# Substitutions in a minibinder against an ABM domain-containing protein

The target is an ABM domain-containing protein from Pseudomonadota.

Target sequence: MIKTVEAFTYKLAVGTVPSAFVAANGKVNEWLKKQPGFLKRELSQLEDDSWLDIAHWKSAAEAKQAGEKFMTELSDCECMSMIDPDSNKMSHGELHLAI

Starting binder: DEDDLRELIREFLRRYRKHRPRLRKIARRYRRRRRGGDDDDDDAALSDEDARELRAFAIMLYLFLSFSGFDPHYFVHYYLKKGGIEALLDLLLD

A model of the two together, with the target as the first chain:
């Protein structure tokens, strides 16, 4: 069974404190835990101050279905206002190795 | 293609309609200040609160495009980096 990853890279809006951004993700995290096929989320700050935000799913179809519901179920999430929209990059991929 | 992008944006705006009245107020306020004022450098036309709301809009649209299978690179390049705030306002006021 091939698991799917969703990888976002982005920078925070100017003046955003990293710990405040992390704290603002509570609604997203609770919502994700309830989504069919959700496995885990990893949120890391990289050395260039960009962020790497990786979600793991049992299948691509489940990740897609969650993304389609995201607009209506998480439209009020505070953390979205903290991201610089010009900096976003999203990728999807197959997980081929985990140890 | 550009027609697919426009259709996806319309669908997004329909799903995001709960927030649209507030966003349209922000857009009208911003354009009124720029049209009626002298061109000075302060561009304080957006309050911090308005800017946060527009950032959330842009991020949510980005995610919607990406989850719909559309490569959002053209959205970022065409609307956010080249058109800046004005491109987002056009989407809201149509």

All structures and outcomes here come from computation, and no affinity was measured.

## Step 1: F12Y/F64Q

With F12Y/F64Q, computed binding went down relative to the starting design, the first reference. Both new side chains still lay against target M71, but more polar groups may suit a methionine less well than phenyl rings do. Binder K18 and H19 also lost their polar bonds to target D76.

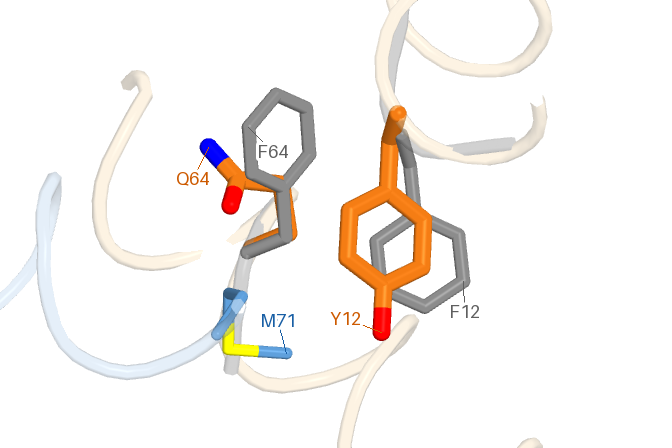
F12Y/F64Q beside target M71, with old side chains in gray, new ones in orange and target residues in blue. These views use one predicted model apiece and draw its polar contacts as dashes; the text counts only contacts that most of the models share.

## Step 2: R55H

R55H was predicted to bind far worse. In binder helix 2, the arginine had rested on target A13, S81 and P85 and hydrogen-bonded to the S81 backbone. The variant could not be placed reliably, perhaps because histidine lacks arginine's reach and flexibility.

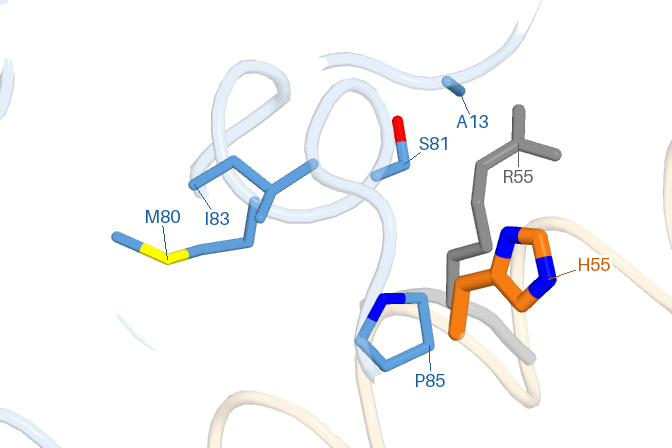
R55H with target A13, M80, S81, I83 and P85.

## Step 3: F12E/A58L/Y62E

Predicted binding was reduced by F12E/A58L/Y62E. Binder E12 let go of target M71, while L58 touched P85 as alanine had. E62 hydrogen-bonded to target N88 but gave up tyrosine's hold on M90. Losing aromatic packing on the methionines plausibly mattered, though the substitutions were not tested separately.

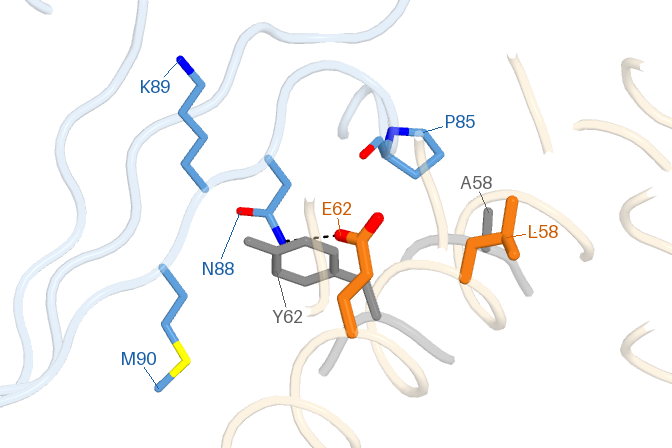
Y62E and A58L near target P85, N88, K89 and M90.

## Step 4: L63M

L63M left predicted binding essentially unchanged, and the reference stayed. The methionine kept leucine's contacts with target F8 and F70 but missed M80. This nonpolar patch apparently accepted either side chain.

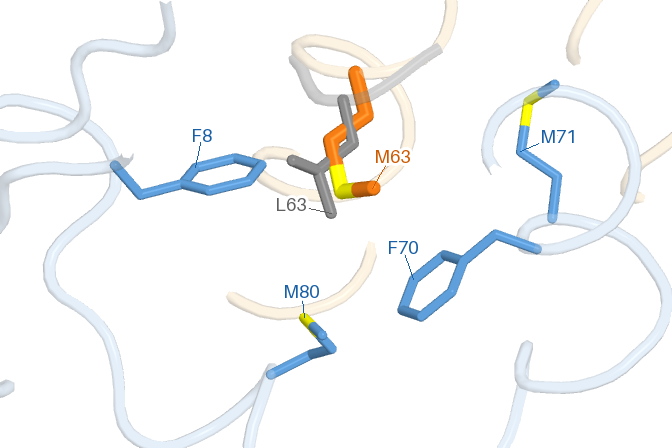
L63M among target F8, F70, M71 and M80.

## Step 5: S66Y

Computed binding went up with S66Y, which became the reference. The serine, in binder helix 2, had only grazed target M90. Tyrosine lay along the strand at M90 and S91 and hydrogen-bonded to both the backbone and side chain of H92. A long ring with a polar tip probably suited this partly greasy, partly polar surface.

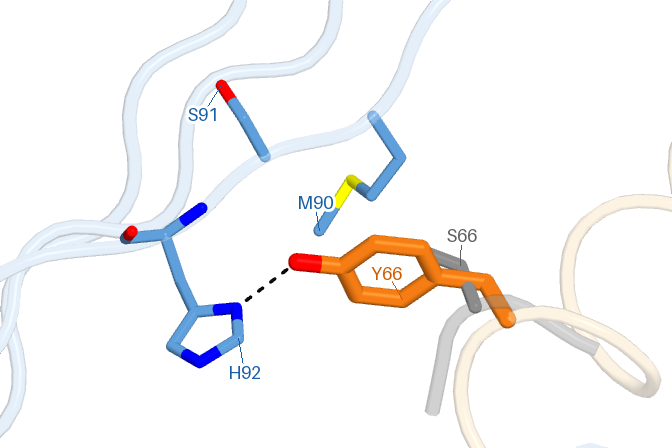
S66Y alongside target M90, S91 and H92.

## Step 6: R55K/L63V/Y66W

R55K/L63V/Y66W was expected to hurt binding greatly. No trustworthy arrangement of the complex emerged, so the cause could not be located. Lysine lacks arginine's branched hydrogen-bonding head, valine is shorter than leucine, and tryptophan has no hydroxyl to offer target H92.

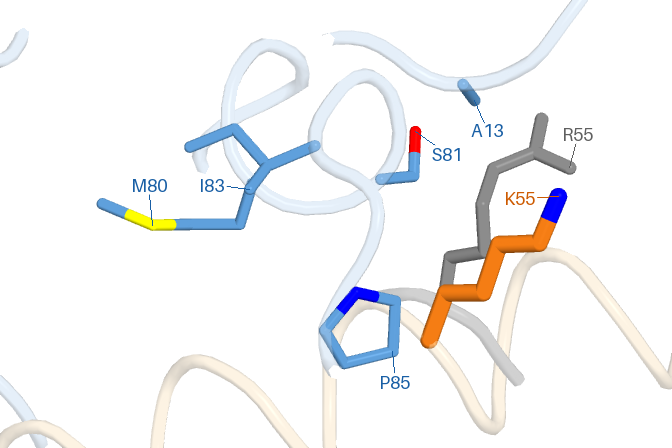
R55K with target A13, M80, S81, I83 and P85.

## Step 7: F12V

F12V was predicted to bind worse. Valine still reached target M71 from binder helix 1, but presumably covered it less well than phenylalanine, whose flat ring pairs favorably with methionine sulfur. Binder I59 also slipped off target N88.

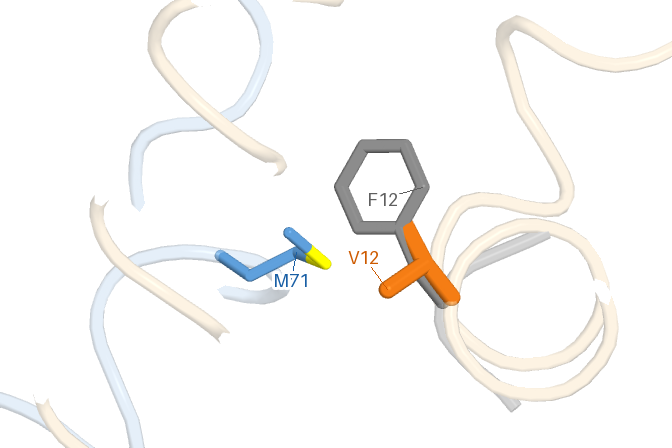
F12V next to target M71.

## Step 8: R55S

With R55S, predicted binding was reduced. Serine retained only the contact with target P85, giving up A13 and S81, including the backbone hydrogen bond. Binder Y62 also stopped packing against target F8 and M90. Like histidine, serine probably could not span the same distance as arginine, although why it did less harm was unclear.

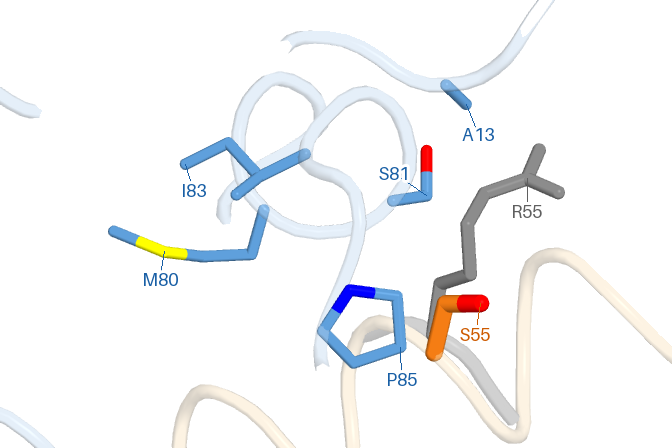
R55S with target A13, M80, S81, I83 and P85.

## Step 9: V76A

V76A made little difference to computed binding and was not kept. The valine, in binder helix 3, had merely brushed target D86 and N88, and alanine made no lasting contact. Binder L80 also left target P85, suggesting that this rim contributed little.

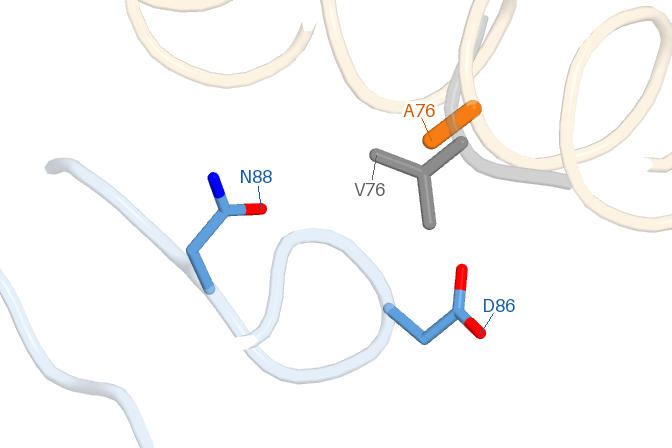
V76A near target D86 and N88.

## Step 10: K18Q/R55A/F67Q

Computed binding fell sharply for K18Q/R55A/F67Q, and its placement on the target was uncertain. The substitutions removed the charge that paired with target D76, the arginine that held S81, and a ring that lay against E6, G67 and M90. Earlier steps made R55A a suspect, without clearing the others.

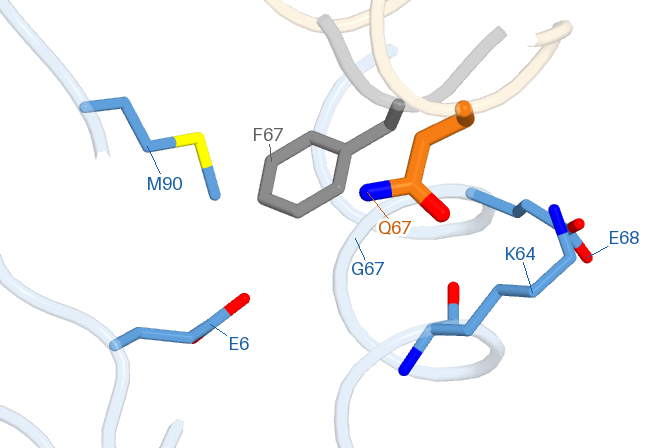
F67Q with target E6, K64, G67, E68 and M90.

## Step 11: Y66M/L80V

Y66M/L80V was predicted to bind much worse. Binder M66 kept only target M90, losing S91 and the hydrogen bonds to H92, while V80, in a binder loop, no longer reached P85. Binder Y62 lost its bond to the M90 backbone too. Since the P85 contact had been dispensable in step 9, the loss of Y66 seemed the likelier cause.

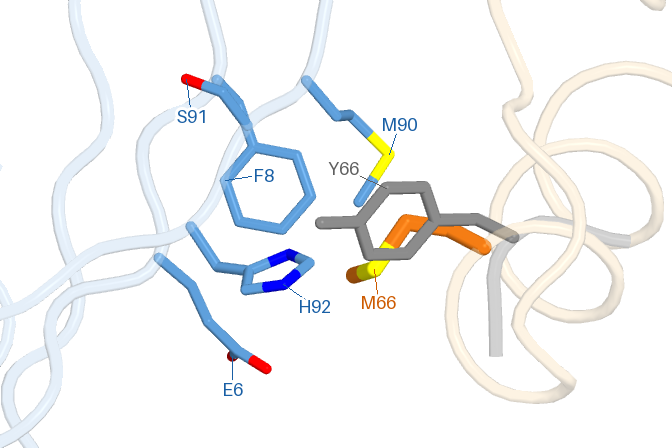
Y66M with target E6, F8, M90, S91 and H92.

## Step 12: F12M/Y62F/L63A

For F12M/Y62F/L63A, computed binding went down. Binder M12 stayed on target M71. F62, lacking a hydroxyl, lost the bond to the M90 backbone, and both it and A63 fell short of target F8. Thinner nonpolar packing may have been responsible, but the blame could not be divided.

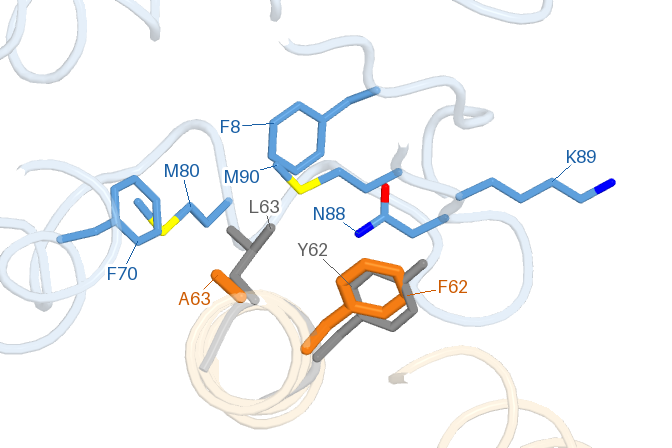
Y62F and L63A amid target F8, F70, M80, N88, K89 and M90.

## Step 13: R15K/Y62Q

Predicted binding was improved by R15K/Y62Q, the new reference. Binder K15 touched target M71 just as arginine had. Q62 traded tyrosine's contacts with target F8 and the N88–M90 stretch for hydrogen bonds to N88 and the P85 backbone, while binder P72 settled against M90.

An amide can donate to a backbone carbonyl, which the charged glutamate of step 3 could not. That may have helped, though neither variant tested position 62 alone.

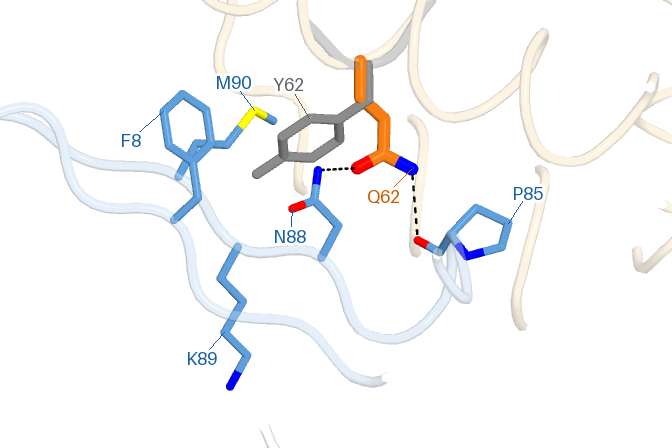
Y62Q with target F8, P85, N88, K89 and M90.

## Step 14: A56R/F67L/K81P

A56R/F67L/K81P was expected to help binding and replaced the reference. Binder R56 kept alanine's contacts with target M80 and S81 and extended to hydrogen-bond with the backbone of S75, D76 and C77. Arginine's positive head is well suited to loop carbonyls beside an aspartate.

Binder L67 exchanged target E6 for K64 and E68, stayed on G67, and bonded to K64 through its own backbone. Binder P81 dropped lysine's contact with target D86. R56 offered the most obvious explanation, but its effect was not isolated.

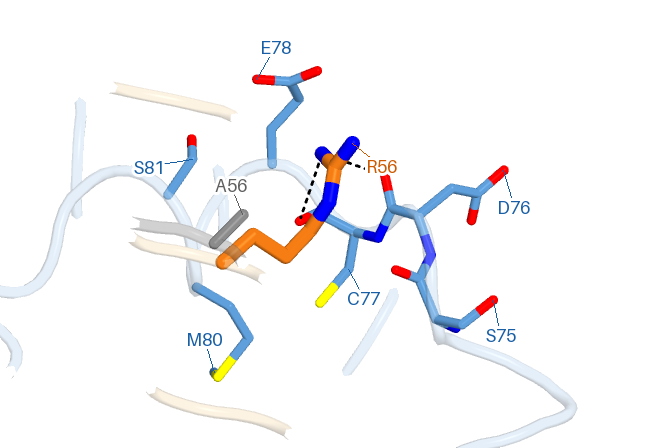
A56R with target S75, D76, C77, E78, M80 and S81.

## Step 15: Y16Q

Y16Q greatly reduced predicted binding. The tyrosine, in binder helix 1, had rested on target S75, whereas glutamine only skimmed M71. Binder R56 and H77 also lost their bonds to the backbone of target C77 and D86, respectively. The ring may therefore have steadied the wider interface.

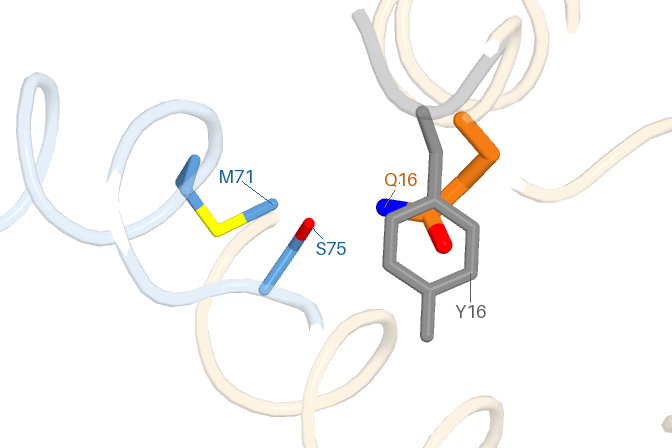
Y16Q near target M71 and S75.

## Step 16: H19M/F64Y/V76R

H19M/F64Y/V76R was predicted to bind worse. Binder M19 lay against target M71, T72 and S75 but could not reproduce histidine's hydrogen bonds to S75. Y64 remained on target M71, and R76 added a bond to the N88 backbone. Binder R56 lost its S75 bond as well, so a weaker polar network around that loop may have outweighed the gains.

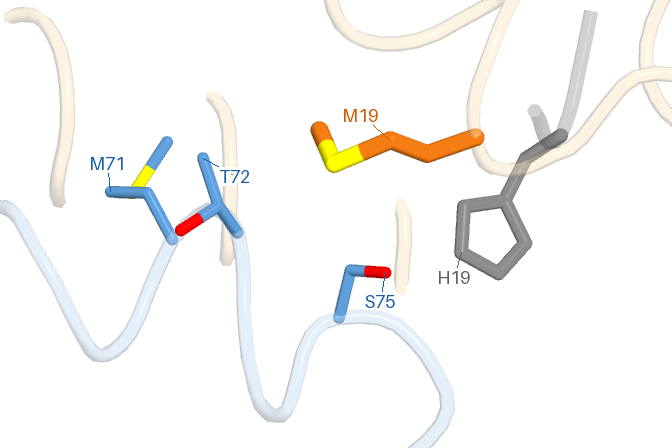
H19M with target M71, T72 and S75, the old binder laid onto the new pose.

## What the predictions favor

The best design came from step 14 and carried R15K/A56R/Y62Q/S66Y/F67L/K81P. It was predicted to bind far better than the start, with a confidently modelled interface.

Final binder: DEDDLRELIREFLRKYRKHRPRLRKIARRYRRRRRGGDDDDDDAALSDEDARELRRFAIMLQLFLYLSGFDPHYFVHYYLPKGGIEALLDLLLD

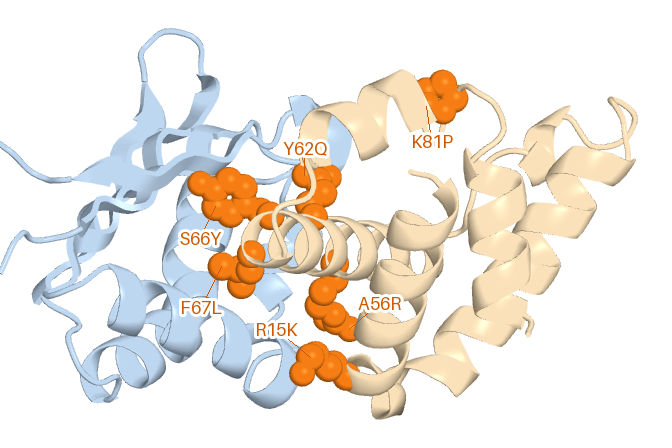
The final complex, with the target in pale blue, the binder in pale orange and the substituted side chains as orange spheres.

The predictions favored a nonpolar center, with binder F12 and F64 on target M71, and I59, M60 and leucine or methionine at 63 over the patch formed by target F70 and M80. Around it, they favored side chains able to reach the target's backbone. Single substitutions supported Y66 at target H92 and R55 at S81, along with the rings of F12 and Y16. Binder R56 and H19 at the target's S75–C77 loop, and Q62 at P85 and N88, had support only from combined changes.

The changes to avoid, by these predictions, were shortening R55, taking the ring from F12 or Y16, and probably replacing Y66. Binder position 76, at the rim, tolerated a smaller side chain.